The target was a DUF1870 family protein: MRARKRNGWCVVYVAGTKRAHRKQSATRKTCRSAARNAGIWHICNATRRGDAPGKTWTINKSGPLMNGKELQALRKMLMLDVSEAASHVGHVSNRTWQYWEAGRSRIPVDVEMEMEVLKQKRAERINHIEASMEGVPFEDWDKALSLKFYQRFEDYQAEHPESTLVDWRIDQAVAAWFFADGVAQLT

The starting binder was a nanobody, numbered here sequentially along its chain: QVQLQESGGGLVQAGGSLRLSCAASGRTFDLKLIGWFRQAPGKEREFVATVGDIIGFTVYADFVKGRFTLSRDNAKNMVYLQMNSLKPEDTAVYYCGAQLSYSNASKEENYDYWGQGTQVTVSS

This is the structural model for those sequences.
């Protein structure tokens, strides 16, 4: 499978010569996210090879997924405070989590992978809401789209009884994303 | 597999309110969007509002202009359309529809299941 240009297409090779998953508005950022989801470290090196039919790819992790600054940035984007991340994601003390963010100790691979899963979950929820809005002119989104913003976990859990605290925080982050872009009302 | 049943329609004076309900039954765990369309005599079925399973996101048609509020109770598999400040032009059969995917919410072709409809009549 040939790599395609970033203009409207993302080429992702997973477990063989599969064609890229098409994204209607794929960008360089979206393309990197798709590669991460599909077996990341291998695919980015191969996307411009074009003329290698039948080539197969293996998923290969060649190093840490993120450094301490990236861990902190992602935690904040997910709206997790340190104690919540340490408890629910890391299963460690606050101090241990803070050492990871400061770059003073190595982030365990399972924590890195869980944070990538949570990042994907946030992105997928945003994409699903955007797909539902496809028929609404973009200039009308701020009047057409409404999202609940649950200030307390108890209120969220009452409507989502099997949900976790992390699920609640991801949904806060999704709602905040649309509101901050000026394209949704919060209720 | 999935059945949708509307209720709550009826006759109401202009300026009044009605609450429509849509009860979902059967294999409901895959329903992503549940929404309302309406069809006035001699007109095409038009989108009113839909609610998704993600954080209760709702999408409203422009003509709603805050008069209608859509809500979803996942525990009861119910969707409610609260219609306030009703106008004679709101007179229509209101249909509940459900999608198995997150696709263009305003396109009736994307809805996989439909109810039989409930009549709403707004008198002047």
């Amino acid at each position: 499978m040939r790599a395609r240009k970033r203009n409207g297409w993302c080429v992702v090779y997973v477990a063989g010569t599969k064609r890229a998953h098409r994204k209607q508005s794929a960008t360089r950022k979206t393309c990197r996210s798709a590669a991460r989801n599909a077996g990341i470290w291998h695919i980015c090196n191969a996307t411009r090879r074009g003329d290698a039919p039948g080539k197969t790819w293996t998923i290969n992790k060649s190093g840490p997924l993120m450094n301490g600054k990236e861990l902190q940035a992602l935690r904040k984007m997910l709206m997790l405070d340190v104690s919540e991340a340490a408890s629910h994601v890391g299963h460690v003390s606050n101090r241990t989590w803070q050492y990871w963010e400061a770059g003073r100790s190595r982030i365990p691979v399972d924590v890195e992978m869980e944070m990538e899963v949570l990042k994907q979950k946030r992105a997928e929820r945003i994409n699903h809401i955007e797909a539902s809005m496809e028929g609404v002119p973009f200039e009308d989104w701020d009047k057409a789209l409404s999202l609940k913003f649950y200030q307390r976990f108890e209120d969220y859990q009452a409507e989502h009884p099997e949900s976790t605290l992390v699920d609640w925080r991801i949904d806060q982050a999704v709602a905040a994303w649309f509101f901050a872009d000026g394209v949704a009302q919060l209720t | 597999q999935v059945q949708l049943q509307e209720s709550g329609g009826g006759l109401v004076q202009a300026g009044g309110s009605l609450r429509l309900s849509c009860a979902a039954s059967g294999r409901t765990f895959d329903l992503k969007l549940i929404g309302w369309f309406r069809q006035a005599p001699g007109k095409e079925r038009e989108f009113v509002a839909t609610v998704g399973d993600i954080i209760g996101f709702t999408v409203y048609a422009d003509f709603v202009k805050g008069r209608f509020t859509l809500s979803r109770d996942n525990a009861k598999n119910m969707v409610y359309l609260q219609m306030n400040s009703l106008k004679p032009e709101d007179t229509a059969v209101y249909y509940c529809g459900a999608q198995l995917s997150y696709s263009n919410a305003s396109k009736e072709e994307n809805y996989d299941y439909w109810g039989q409809g409930t009549q709403v009549t707004v008198s002047s």

Every structure and binding outcome described here came from computational prediction, and none was measured.

## Variant 1: Y102S

Y102, in the binder's CDR3, rested against the target's H128. The predicted effect of Y102S on binding was strongly negative. The variant could not be placed reliably on the target, perhaps because serine was too small to replace the ring's contact with histidine. The starting design remained the reference, the best design so far and the basis for the next mutation.

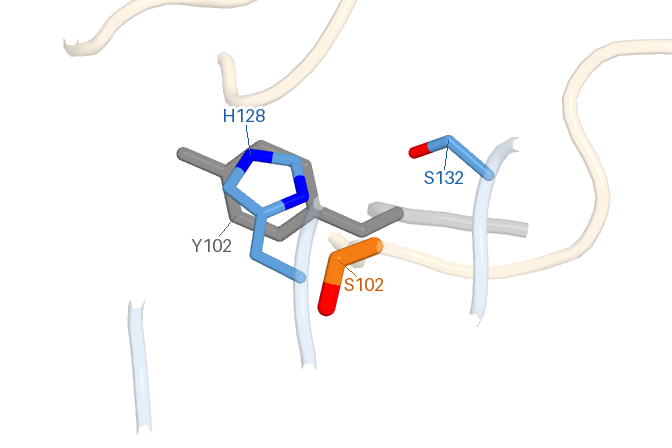
Y102S with target residues H128 and S132, showing the old side chain in gray, the new one in orange and the target's residues in blue. These views use one predicted model apiece and draw its polar contacts as dashes; a bond that most other predictions lack is treated as absent in the text.

## Variant 2: L33Y

L33, in CDR1, only grazed the target's S132. In the prediction, L33Y seemed to hurt binding badly. No dependable complex emerged, and one possible reason is that the site had no room for an aromatic ring.

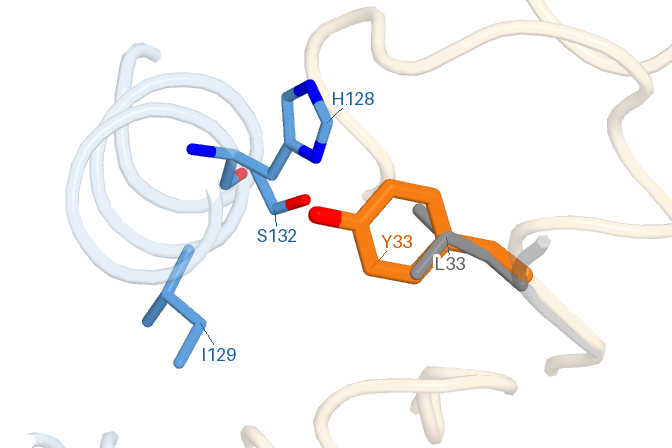
L33Y, laid onto the reference's pose, with target residues H128, I129 and S132.

## Variant 3: L33I

The same leucine at the edge of target S132 was exchanged for its isomer. L33I was a predicted loser for binding by a wide margin, and the binder's placement was again uncertain. Since size was unchanged, leucine's particular shape may have mattered, perhaps in supporting the binding loops. Its faint target contact explained neither loss.

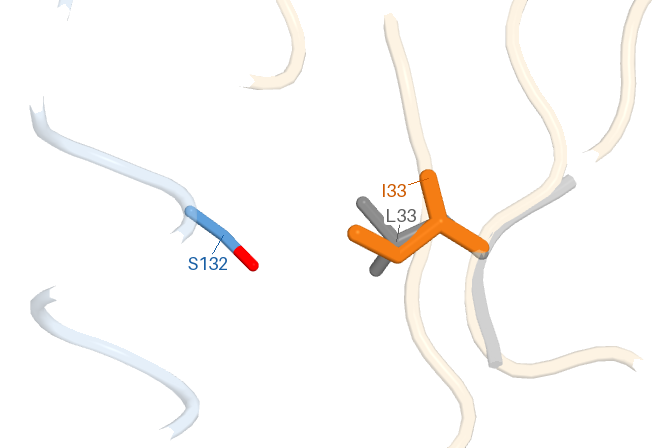
L33I with target residue S132.

## Variant 4: I55A

I55, in CDR2, lay against target residues L147, D171, V174 and A175 and shared a backbone hydrogen bond with K148. Applied to this binder, I55A was predicted to benefit binding, and the variant became the reference.

Alanine kept the contacts with L147, D171 and K148, and its backbone gained a hydrogen bond to D171. The binder's framework residue N74 also bonded to the backbone of target E159. The smaller side chain probably let the loop settle closer, trading some hydrophobic contact for polar bonds.

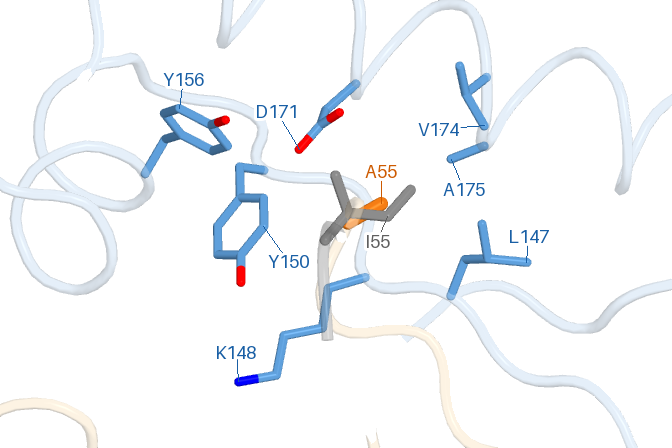
I55A with target residues including L147, K148, D171, V174 and A175.

## Variant 5: A105V

A105, in CDR3, formed a backbone hydrogen bond with target S132. The computed effect of A105V on binding was positive, and it joined I55A in the reference. Valine preserved the bond and also packed against S132, so its extra methyl groups may have filled a small gap beside the helix.

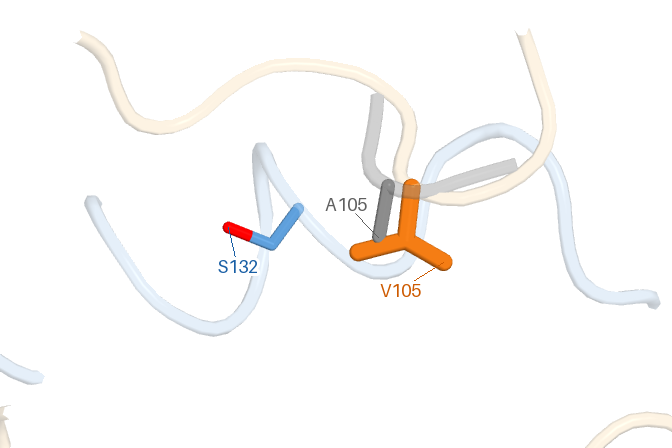
A105V with target residue S132.

## Variant 6: S103A

S103, in CDR3, lightly brushed target residues A131 and S132. S103A seemed not to matter for predicted binding and was not kept. Alanine was equally peripheral, suggesting that the hydroxyl was dispensable. The binder's Y102 gained backbone hydrogen bonding with S132, without evident benefit.

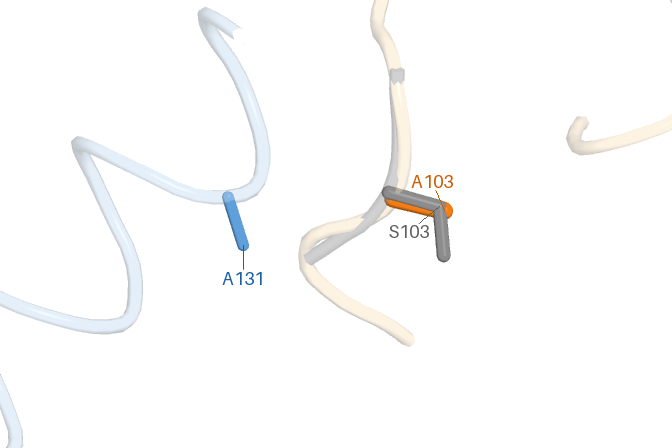
S103A with target residue A131.

## Variant 7: Y102L

Leucine replaced the tyrosine that leaned on target H128. The prediction made Y102L a heavy loser for binding and yielded no trustworthy arrangement of the two proteins. Taken with Y102S, this suggested that the site needed the tyrosine's flat ring or its reach, and that hydrophobicity alone was insufficient.

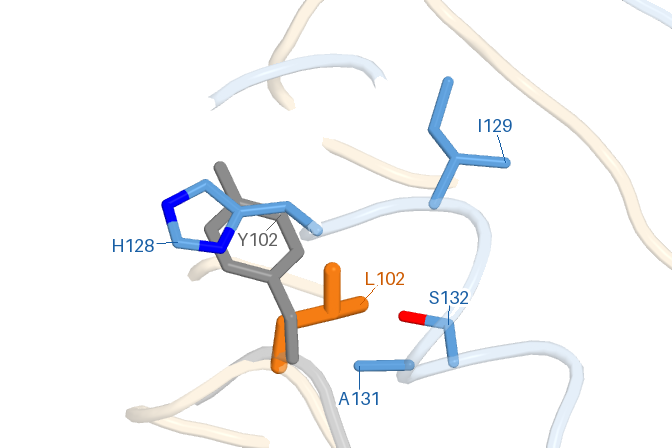
Y102L, laid onto the reference's pose, with target residues H128, I129, A131 and S132.

## Variant 8: N104D

In the reference, N104 of CDR3 made only glancing contact with target residues A131, S132, E134 and G135. N104D was predicted to be neutral for binding and was set aside. Aspartate packed against E134 and hydrogen-bonded to the backbone of G135, but placing a negative charge near a glutamate may have cancelled the gain.

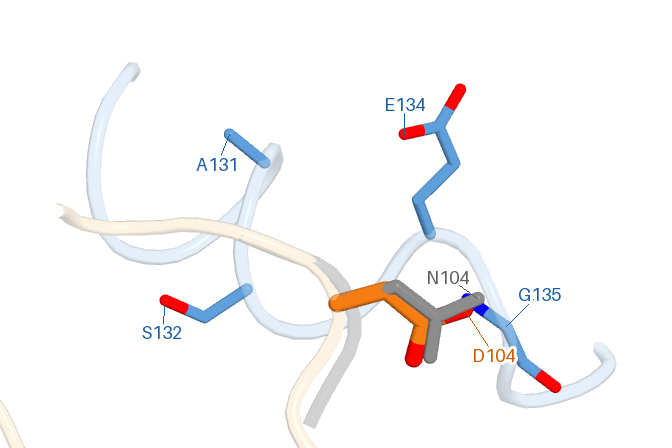
N104D with target residues A131, S132, E134 and G135.

## Variant 9: T58N

T58, in CDR2, paired its backbone with that of S146 in a target strand. The modelled effect of T58N on binding was negative. The hydrogen bond survived, so the contacts did not explain the loss. Asparagine may have supported an extended backbone less well than the β-branched threonine did.

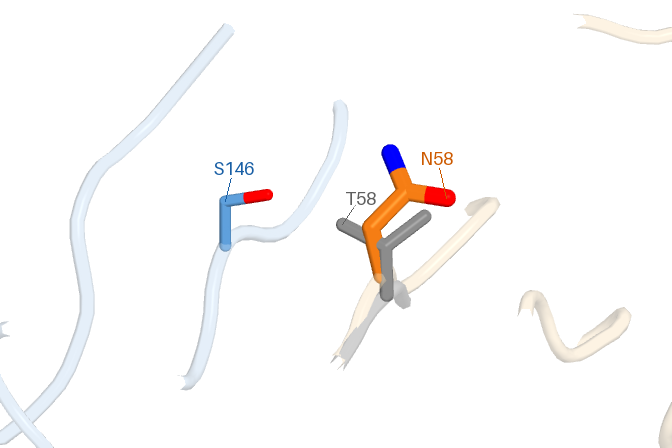
T58N with target residue S146.

## Variant 10: Y102N

A polar amide took the place of the ring beside target H128. Y102N seemed to hurt predicted binding severely, leaving no credible bound position. Serine, leucine and asparagine differ in size and polarity, so their shared lack of an aromatic ring was the likeliest cause.

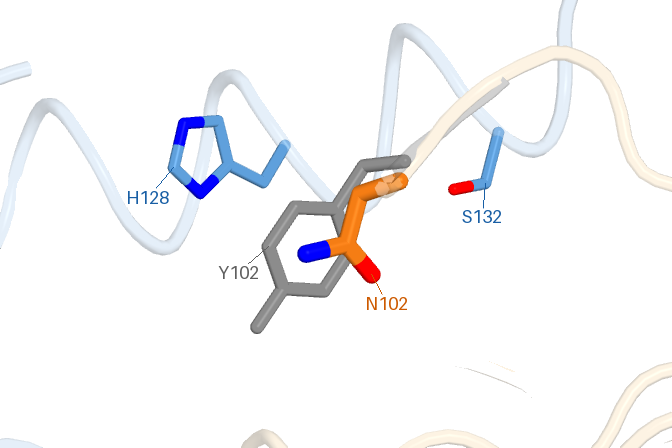
Y102N with target residues H128 and S132.

## Variant 11: T58I

T58, the backbone partner of target S146, was changed to isoleucine. T58I came out neutral for computed binding, and the reference kept threonine. The backbone bond again persisted. Isoleucine shares threonine's β-branching while asparagine does not, which suggested that shape counted for more here than the hydroxyl.

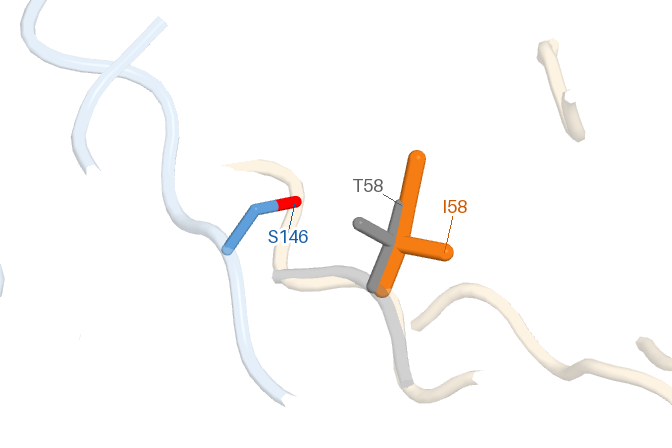
T58I with target residue S146.

## Variant 12: G56D

G56, in CDR2, scarcely reached target residues S146, K148 and Y150. G56D was predicted to be beneficial for binding and was carried forward with I55A and A105V.

Aspartate hydrogen-bonded to the target's Y150 and H160 and lay against the Y150 ring. A carboxylate is a good acceptor for tyrosine and histidine donors, so the gain probably came from engaging polar groups that glycine had left unused.

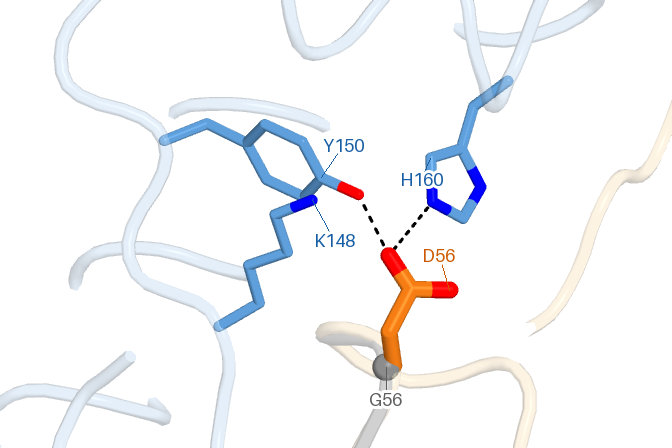
G56D with target residues K148, Y150 and H160.

## Variant 13: V59Y

V59, in CDR2, sat against target M133. The predicted effect of V59Y on binding was negative. Yet tyrosine kept that contact and reached target residues V136 and A144, while the binder's N104 bonded to the backbone of target E134. These additions did not account for the loss, though accommodating the ring may have strained the neighboring backbone pairing.

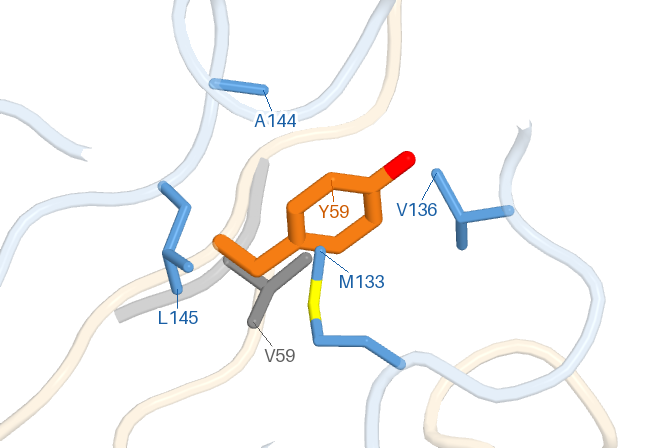
V59Y with target residues M133, V136, A144 and L145.

## Variant 14: V105A

V105, which met target S132 through packing and a backbone hydrogen bond, was returned to alanine. V105A seemed to make little difference to modelled binding, and the reference retained valine.

Alanine now made both contacts, and new backbone bonds linked binder Y102 to target S132 and binder N104 to target A131. Valine's earlier advantage may therefore have depended on the rest of the interface, which by now included D56.

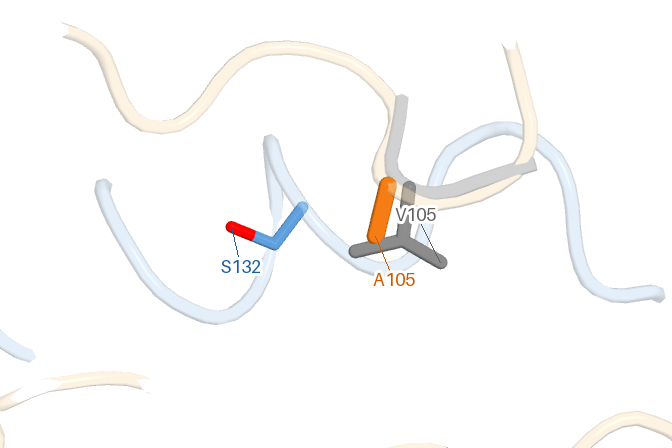
V105A with target residue S132.

## Variant 15: V59P

Proline replaced the valine that contacted target M133. V59P was a predicted loser for binding, and the loss was large. Proline gave up M133 and only skimmed target A144, while the binder's D56 lost its bond to target H160. Its constrained backbone probably distorted the segment pairing with the target strand. Together with V59Y, this pointed to a need for a compact side chain suited to a strand.

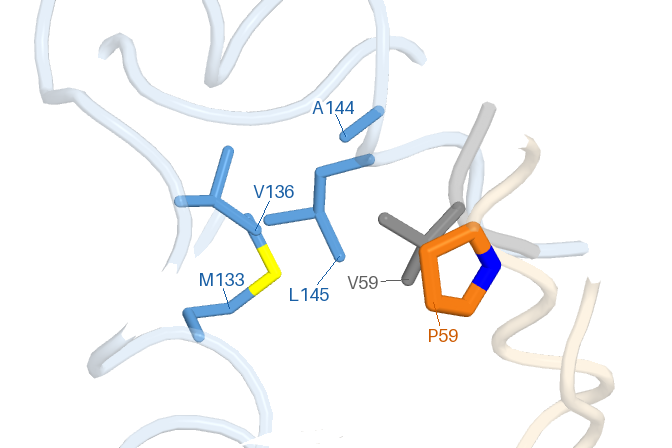
V59P with target residues M133, V136, A144 and L145.

## What the predictions favored

The best design was variant 12, which carried I55A, G56D and A105V. Its interface was modelled with confidence, and it was predicted to bind far better than the starting nanobody.

Its sequence was: QVQLQESGGGLVQAGGSLRLSCAASGRTFDLKLIGWFRQAPGKEREFVATVGDIADFTVYADFVKGRFTLSRDNAKNMVYLQMNSLKPEDTAVYYCGAQLSYSNVSKEENYDYWGQGTQVTVSS

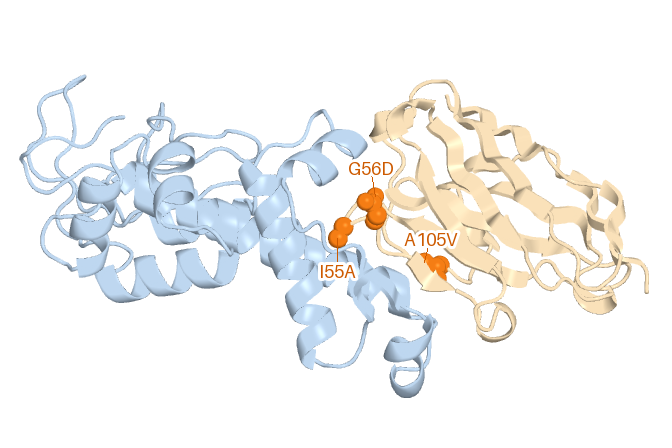
The final complex, with the target in pale blue, the binder in pale orange and the side chains that differ from the start as orange spheres.

CDR2 carried most of the modelled interface. The backbones of binder residues A55, T58 and the adjoining framework residue Y60 bonded to target K148, S146 and A144. The binder's I54 packed against target R125, H128 and I129, and its F57 bridged the helix at I129 and S132 and the strand at L145 and L147, although neither hydrophobic residue was varied.

Within CDR2, the predictions favored a small side chain at 55, a hydrogen-bond acceptor such as aspartate at 56, a β-branched residue at 58 and a compact valine at 59. Elsewhere in the binder, they favored leucine at 33 and tyrosine at 102, facing target H128. Positions 103 and 104 tolerated conservative mutations, and either valine or alanine served at 105 once D56 was present.

The predictions argued against removing the ring at 102, replacing L33 even with its isomer, putting asparagine at 58, or putting tyrosine or proline at 59. Additional contacts alone did not guarantee better predicted binding.